The binder, an antibody Fv, covers a largely nonpolar patch on the bacterial small ribosomal subunit protein bS18, where the end of a helix runs into a long loop, with other loop segments on either side. The structures and binding effects described here are a prediction model's presumably reasonable guesses, and none has been measured.

Target sequence: MSIKSRTKSCLLCVKSIEQLDFKETGFLRQFITPQAKIAPRRRTGTCALHQRRLARTIKQARIMGLLPFTTRVIDTR

Starting design: VH: EVQLVQSGAEVKKPGESLKISCKGSGYTFTDYNIGWVRQMPGKGLEWMGIIHPELGLIRYSPSFQGQVTISADKSITTAYLQWSSLKASDTAMYYCARLDRDGGAYYFGLWGQGTLVTVSS VL: DIVMTQTPLSSPVTLGQPASISCRSSQSVQESNGYTQLSWLQQRPGQPPRLLIYEVSNRFSGVPDRFSGSGAGTDFTLKISRVEAEDVGVYYCMQNYGPPWTFGGGTKVEIK

Here is the predicted structure of the unmutated complex.
């Protein structure tokens, strides 16, 4: 069936990805901006369900030291 | 004083089990990951894996996946490295290290004194 | 896996003279946020490793200012401006960018 809209498709839906693993950092990096923020849905086309799962999984990877937190913070005393 | 104190040296035979410990003190143990590093005699350093004691999340280096078990008991601020069946090739010095963060930079800023494990028949 | 290649393997140095240690990564170790996950460790004879430098050039607390780090891309350097007797040991670079996290093979600094 041809899709008439130019809306982005959710990669996780298209690939039928049901489980996310914080250890799969190469895959997760696709959903992080150049500023190391979690990429918004408008940029990636990720559906609401998968966006929540991605956010949780990326945060786990950050806590484990496997993915970056956001940009540098200038220390002001 | 902020420190990681490891259990003492071990002399074992092939096939025996072993669990060595790394006790963190002087800081909030559950705020930091603990990594394990192997140094074979006369060789360099090898990262074995890392654990977050609060969340229980573990990442192994592929070379060590299935070969050792990393665990932690946050109630006694202790991380563990465990073998179910030692091999002579497991003879090495084993270090624990705390993963620190400064902004977006990660580094092992605090190291234990090491535990020498000798496995000989 | 990211391979960290150190040169030289051994660096005999006259006391009070500079030493320079090179580390090259097989791929970039810079995160999208601009942080380069490259550290330098020192291991004195019979001692555990200790951190000297993190994020290429940041000296860790308590590390003398004769130690400095530099580099960009895949090429990194640790310099000791004036080698002292206590600087004898093996120096390792390490990357925390991509698991498995890996170390260089080490550079032995010794007094000749």
């Amino acid at each position: 069936m041809s899709i008439k809209s130019r809306t982005k498709s959710c990669l996780l839906c298209v690939k039928s990805i049901e489980q996310l693993d914080f250890k799969e950092t190469g895959f997760l990096r696709q959903f992080i901006t150049p500023q190391a923020k979690i990429a918004p849905r408008r940029r990636t086309g990720t559906c609401a369900l998968h966006q929540r799962r991605l956010a949780r999984t990326i945060k786990q990877a950050r806590i484990m030291g496997l993915l970056p937190f956001t940009t540098r913070v200038i220390d002001t005393r | 004083e902020v420190q990681l104190v490891q259990s003492g040296a071990e002399v074992k035979k092939p096939g025996e089990s072993l669990k060595i410990s790394c006790k963190g003190s002087g800081y909030t143990f559950t705020d930091y990951n603990i990594g394990w590093v192997r140094q074979m005699p006369g060789k360099g350093l090898e990262w074995m894996g890392i654990i977050h004691p609060e969340l229980g999340l573990i990442r192994y280096s592929p070379s060590f996946q299935g070969q050792v078990t990393i665990s932690a008991d946050k109630s006694i601020t202790t991380a563990y490295l465990q073998w179910s069946s030692l091999k002579a090739s497991d003879t090495a010095m084993y270090y624990c290290a705390r993963l620190d963060r400064d902004g977006g930079a990660y580094y092992f800023g605090l190291w234990g004194q090491g535990t020498l494990v000798t496995v000989s028949s | 896996d990211i391979v960290m290649t150190q040169t030289p393997l051994s660096s005999p140095v006259t006391l009070g003279q500079p030493a320079s240690i090179s580390c090259r990564s097989s791929q970039s170790v810079q995160e999208s946020n601009g942080y380069t996950q490259l550290s330098w460790l020192q291991q004195r004879p019979g001692q555990p490793p200790r951190l000297l430098i993190y994020e290429v050039s940041n000296r860790f607390s308590g590390v003398p200012d004769r130690f400095s780090g530099s580099g960009a891309g895949t090429d990194f350097t640790l310099k000791i401006s004036r080698v002292e007797a206590e600087d004898v040991g093996v120096y390792y670079c390490m990357q925390n960018y991509g698991p498995p996290w890996t170390f260089g093979g080490g550079t032995k600094v010794e007094i000749k």

Binder residues are marked HC (heavy chain) or LC (light chain) and numbered sequentially along each chain; unmarked residues belong to the target. At the start, HC H52 and HC L55 rest on I63, while HC L57 lies against F22, Q60 and M64. HC Y106 and the light chain cover the loop from G65 onward.

The first variant combines HC Y106→M with LC E31→W and is predicted to bind better. Methionine keeps the tyrosine's contact with G65 but gives up F69 and the hydrogen bonds to the backbone of R62 and L67. Tryptophan trades a salt bridge with R29 for broad contact along G65, L66, L67 and P68. Covering this nonpolar stretch plausibly outweighs the lost polar bonds, although the two replacements cannot be judged separately. This variant becomes the current lead.

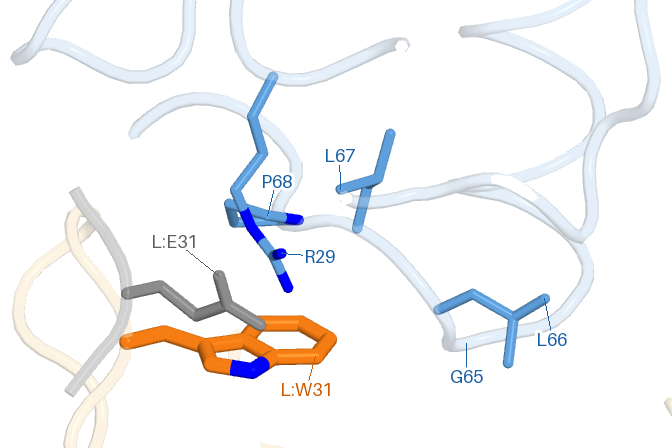
LC E31→W beside R29 and G65 to P68, with the old side chain gray, the new one orange and target residues blue. Each close-up shows one of several predicted models, with close polar atoms joined by dashes; the discussion ignores those that don't recur across predictions.

With HC L99→W and LC N96→T added, the modelled interaction gets stronger. The leucine has no steady target contact, whereas the larger tryptophan reaches G65; threonine loses the asparagine's faint touch on that residue. HC M106 also settles against F69. Because glycine has no side chain, G65 may offer a flat surface suited to a ring. Both replacements are carried forward.

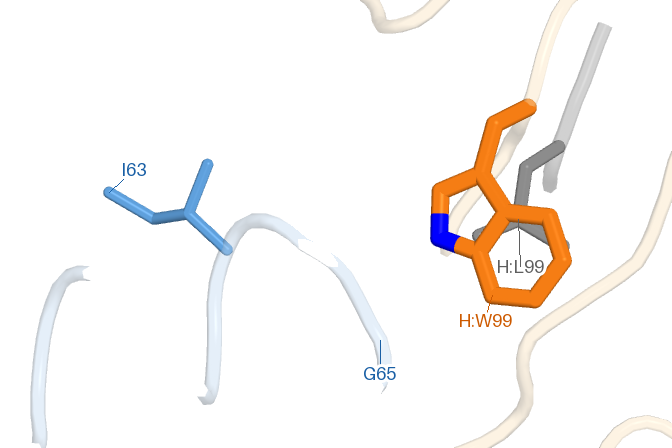
HC L99→W with I63 and G65.

Pairing HC R101→A with HC M106→F has a negative predicted effect. Alanine is too short to reach F69 as arginine does, while phenylalanine retains methionine's contact with F69 and adds G65. The lost arginine contact may matter more than the added ring, and the current lead stays.

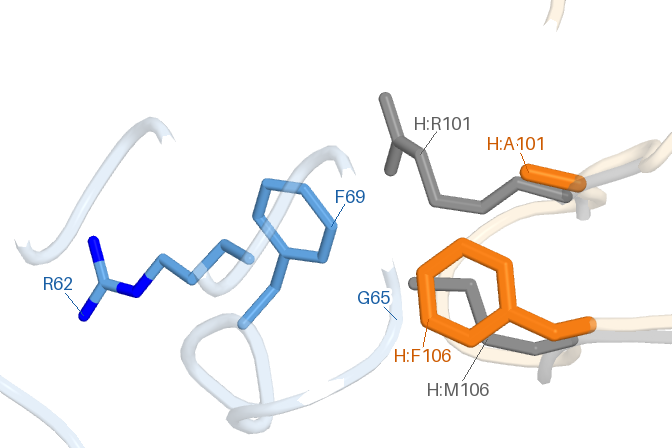
HC M106→F and HC R101→A with R62, G65 and F69.

A variant carrying HC L57→R, HC R101→Y and LC Y35→F comes out far behind in the prediction. It cannot be placed reliably on the target, so its contacts are unknown. One possible cause is the charge introduced where leucine meets F22 and M64, but the residues facing F69 and R72 change too.

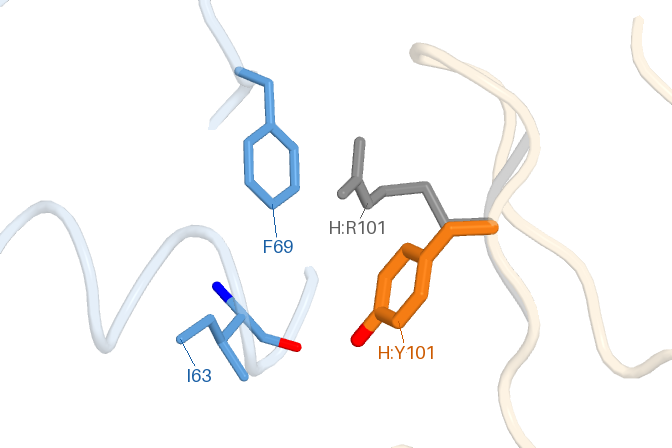
HC R101→Y near I63 and F69, with the variant laid onto the current lead's pose.

HC R101→A, now alongside LC Y97→F, is predicted to impair binding. Neither ring at LC 97 makes steady target contact, and alanine again leaves F69. This supports the inference that the long arginine side chain is useful against that aromatic ring.

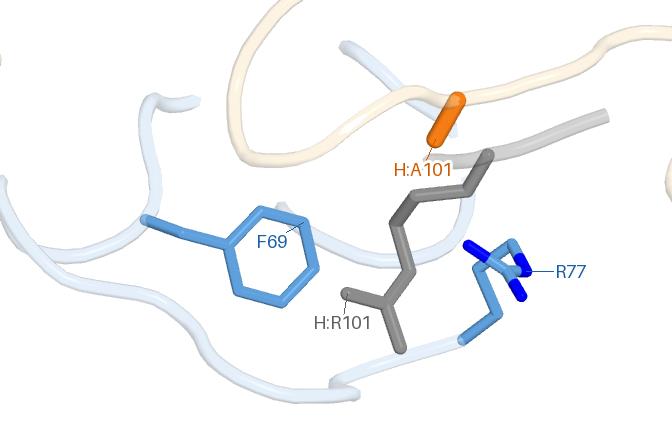
HC R101→A with F69 and R77.

On introducing HC N33→I and HC M106→G, the modelled interaction gets much weaker. Isoleucine touches M64 but cannot make asparagine's hydrogen bond to the I63 backbone. Glycine removes the contact with F69 and may loosen the binder's loop. Neighbouring HC residues gain contacts with M64 and L66, apparently without making up the loss.

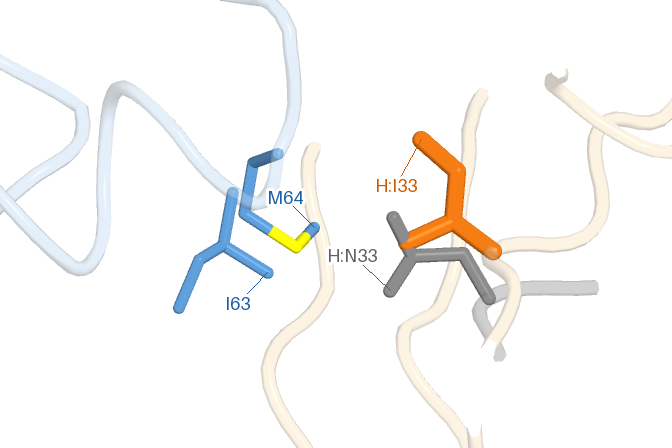
HC N33→I with I63 and M64.

The variant with HC L57→N and HC R59→Q is predicted to bind worse. Asparagine still meets F22 and M64 but loses Q60; glutamine stays against K23 without arginine's hydrogen bond to its backbone. Either that missing bond or a polar amide on nonpolar surface could be responsible.

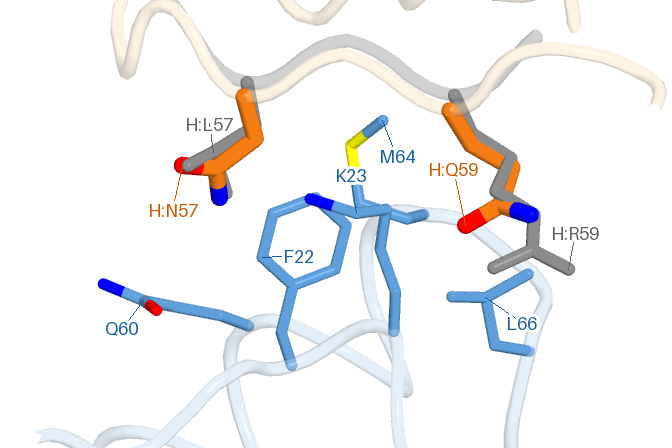
HC L57→N and HC R59→Q with F22, K23, Q60 and M64.

Together, HC W99→Q, HC M106→Y and LC W31→Y come out behind in the prediction. The restored HC tyrosine regains its backbone hydrogen bonds to R62 and L67, and the light chain forms others to P34 and R29. However, glutamine only brushes I63 to G65, and the LC tyrosine keeps P68 while losing G65 and L67. Broad tryptophan coverage seems more valuable here than extra hydrogen bonds.

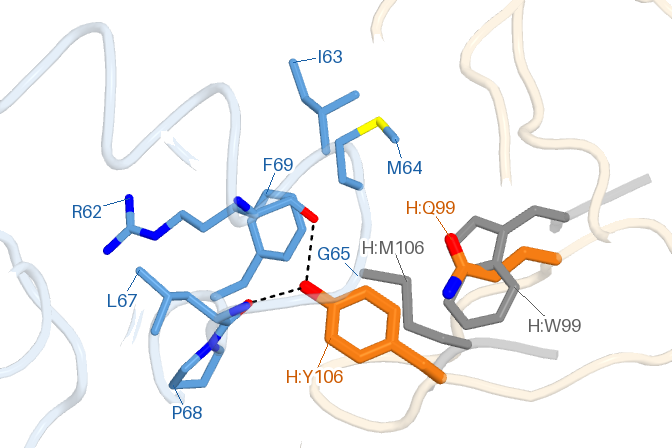
HC M106→Y and HC W99→Q with R62 to G65 and L67 to F69.

For HC L55→E, HC R59→E and LC N33→E, the predicted effect is strongly negative. Contact with I63 fades at HC 55, and HC 59 loses its bond to the K23 backbone. LC 33 keeps T71 and gains A36, but gives up P68 and its bond to the F69 backbone. A carboxylate cannot donate hydrogen bonds and is costly to remove from water, which may explain why glutamates fare poorly here despite nearby basic residues.

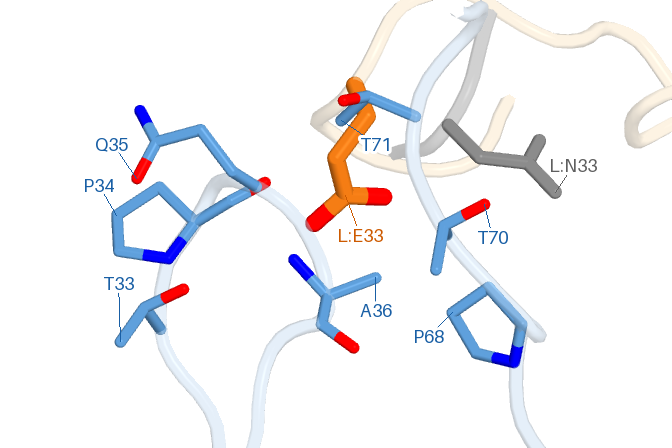
LC N33→E with P34, A36, P68 and T71.

Combining HC I50→L, HC L57→Q and LC S32→L is predicted to impair binding severely. No dependable arrangement of the complex emerges, so new contacts cannot explain the result. Of the original residues, only HC L57 sits firmly against the target, making its polar replacement a suspect.

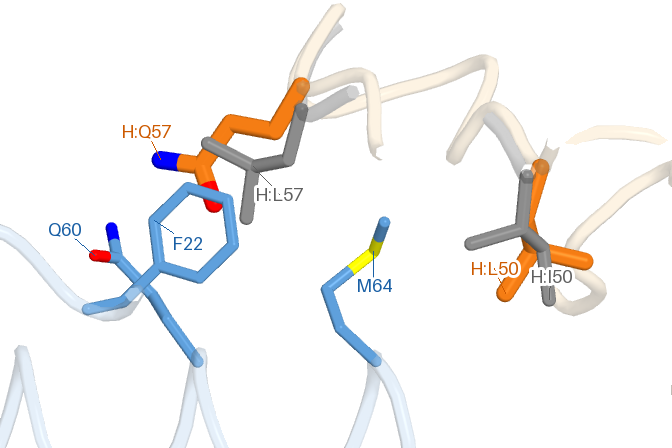
HC L57→Q and HC I50→L with F22, Q60 and M64.

With HC L57→F and LC S32→M, the antibody is predicted to bind much worse. Phenylalanine meets the same residues as leucine, and methionine lies against I32, A36 and P68 where serine only skims the surface. The contacts do not account for the decline; the added bulk may simply fit poorly.

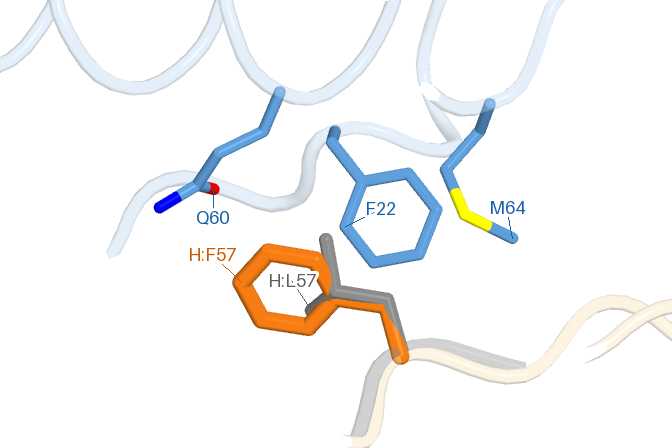
HC L57→F with F22, Q60 and M64.

HC R101→K and LC S32→N make the modelled interaction weaker. Lysine preserves the positive charge but scarcely reaches F69, while asparagine sits closer than serine to P34 and A36. Arginine's flat guanidinium group may suit F69 in a way that charge alone does not, though the LC replacement could also contribute.

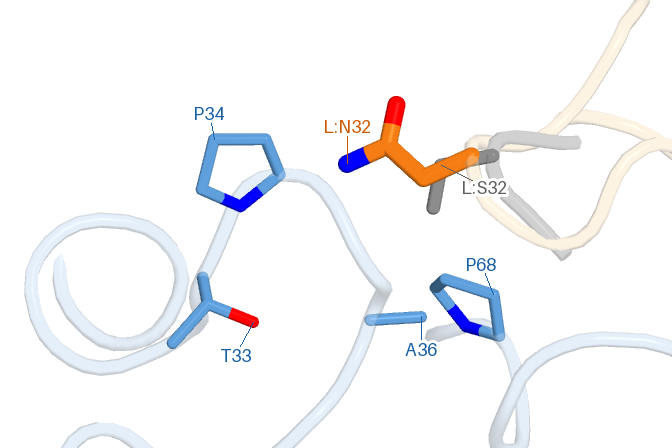
LC S32→N with T33, P34, A36 and P68.

The predicted effect of HC I58→V with LC Y35→D is negative. Valine keeps isoleucine's marginal contacts with F22, K23 and M64, whereas aspartate loses tyrosine's light touch on R72 and forms no salt bridge. These small differences leave the cause uncertain, but aspartate may be too short to reach the arginine.

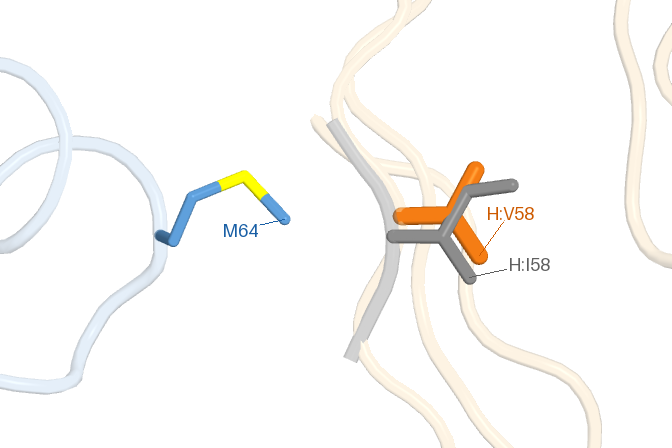
HC I58→V with M64.

A variant bearing HC G103→S, HC G104→D and LC P100→S comes out ahead in the prediction. None of the old residues steadily contacts the target. The aspartate now nestles against F69, T71 and R72, hydrogen bonding to both the backbone and side chain of T71. HC S103 just grazes T71, and LC S100 has no steady contact. Elsewhere, HC R59 gains F22 and a bond to the M64 backbone, while LC P99 eases away from L66. The aspartate is the likeliest contributor, though it is not tested alone. All three replacements enter the current lead.

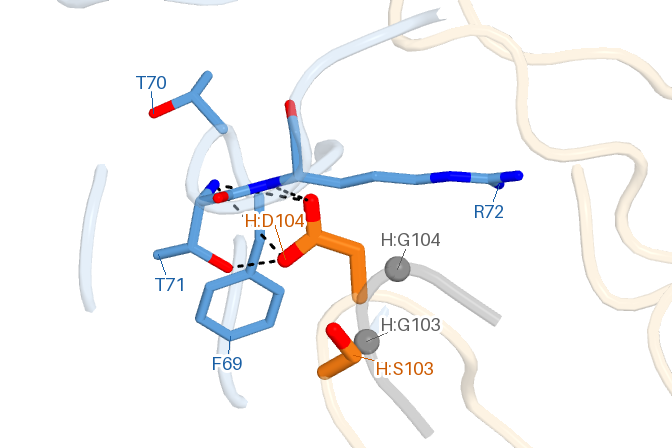
HC G104→D and HC G103→S with F69 to R72.

Adding HC I50→W and LC P99→W makes the modelled interaction far weaker. The old side chains lightly touch M64 and L66, respectively, and the variant has no trustworthy placement. Tryptophans may overcrowd these positions, so the current lead is retained.

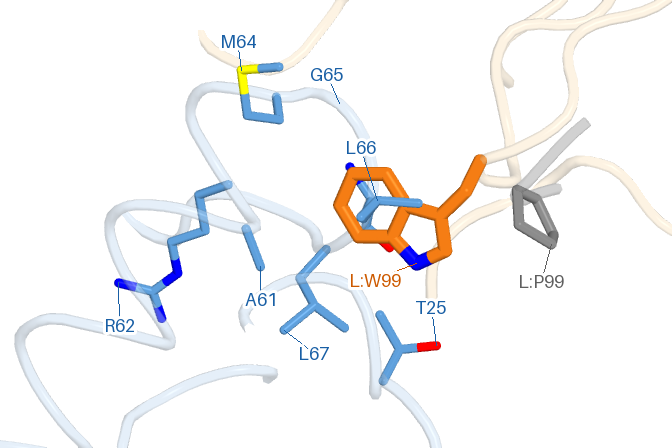
LC P99→W near M64, G65 and L66, with the variant laid onto the current lead's pose.

The best design overall carries HC L99→W, HC G103→S, HC G104→D, HC Y106→M, LC E31→W, LC N96→T and LC P100→S. It is predicted to bind far better than the starting design, and its interface is modelled with confidence.

Final design: VH: EVQLVQSGAEVKKPGESLKISCKGSGYTFTDYNIGWVRQMPGKGLEWMGIIHPELGLIRYSPSFQGQVTISADKSITTAYLQWSSLKASDTAMYYCARWDRDSDAMYFGLWGQGTLVTVSS VL: DIVMTQTPLSSPVTLGQPASISCRSSQSVQWSNGYTQLSWLQQRPGQPPRLLIYEVSNRFSGVPDRFSGSGAGTDFTLKISRVEAEDVGVYYCMQTYGPSWTFGGGTKVEIK

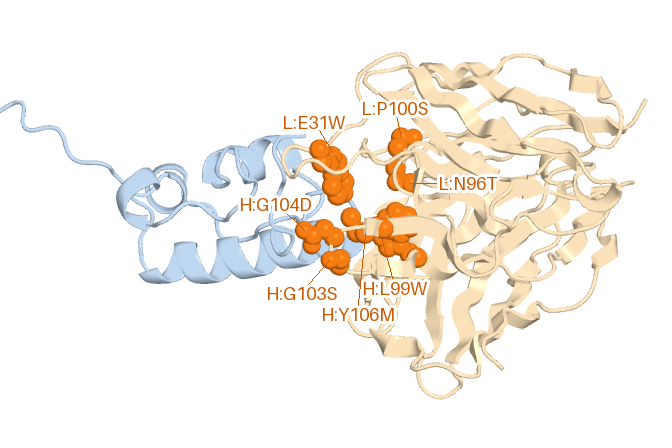
The whole final complex, with the target pale blue, the binder pale orange and side chains that differ from the start as orange spheres.

Against this target, the predictions favor nonpolar coverage bordered by well-placed polar groups. On the helix side, they favor HC H52 and HC L55 against I63, a medium-sized leucine at HC 57 against F22, Q60 and M64, and arginine at HC 59 to donate a hydrogen bond to the backbone. Along the loop, they favor tryptophan at LC 31 over G65, L67 and P68, LC W101 on G65, and HC R101, HC M106 and LC N33 around F69. Tryptophan at HC 99 accompanies a predicted gain, although it is not among the final design's steady contacts. Farther along, HC D104 bonds to T71, while LC Y35 and LC E55 hold R72 through a hydrogen bond and a salt bridge.

Since every variant changes several residues, advice on single positions remains an inference. The predictions disfavor polar or bulkier residues at HC 57, larger ones at LC 32, loss of the side chains around F69, glutamates at HC 55, HC 59 and LC 33, and tryptophans at HC 50 and LC 99.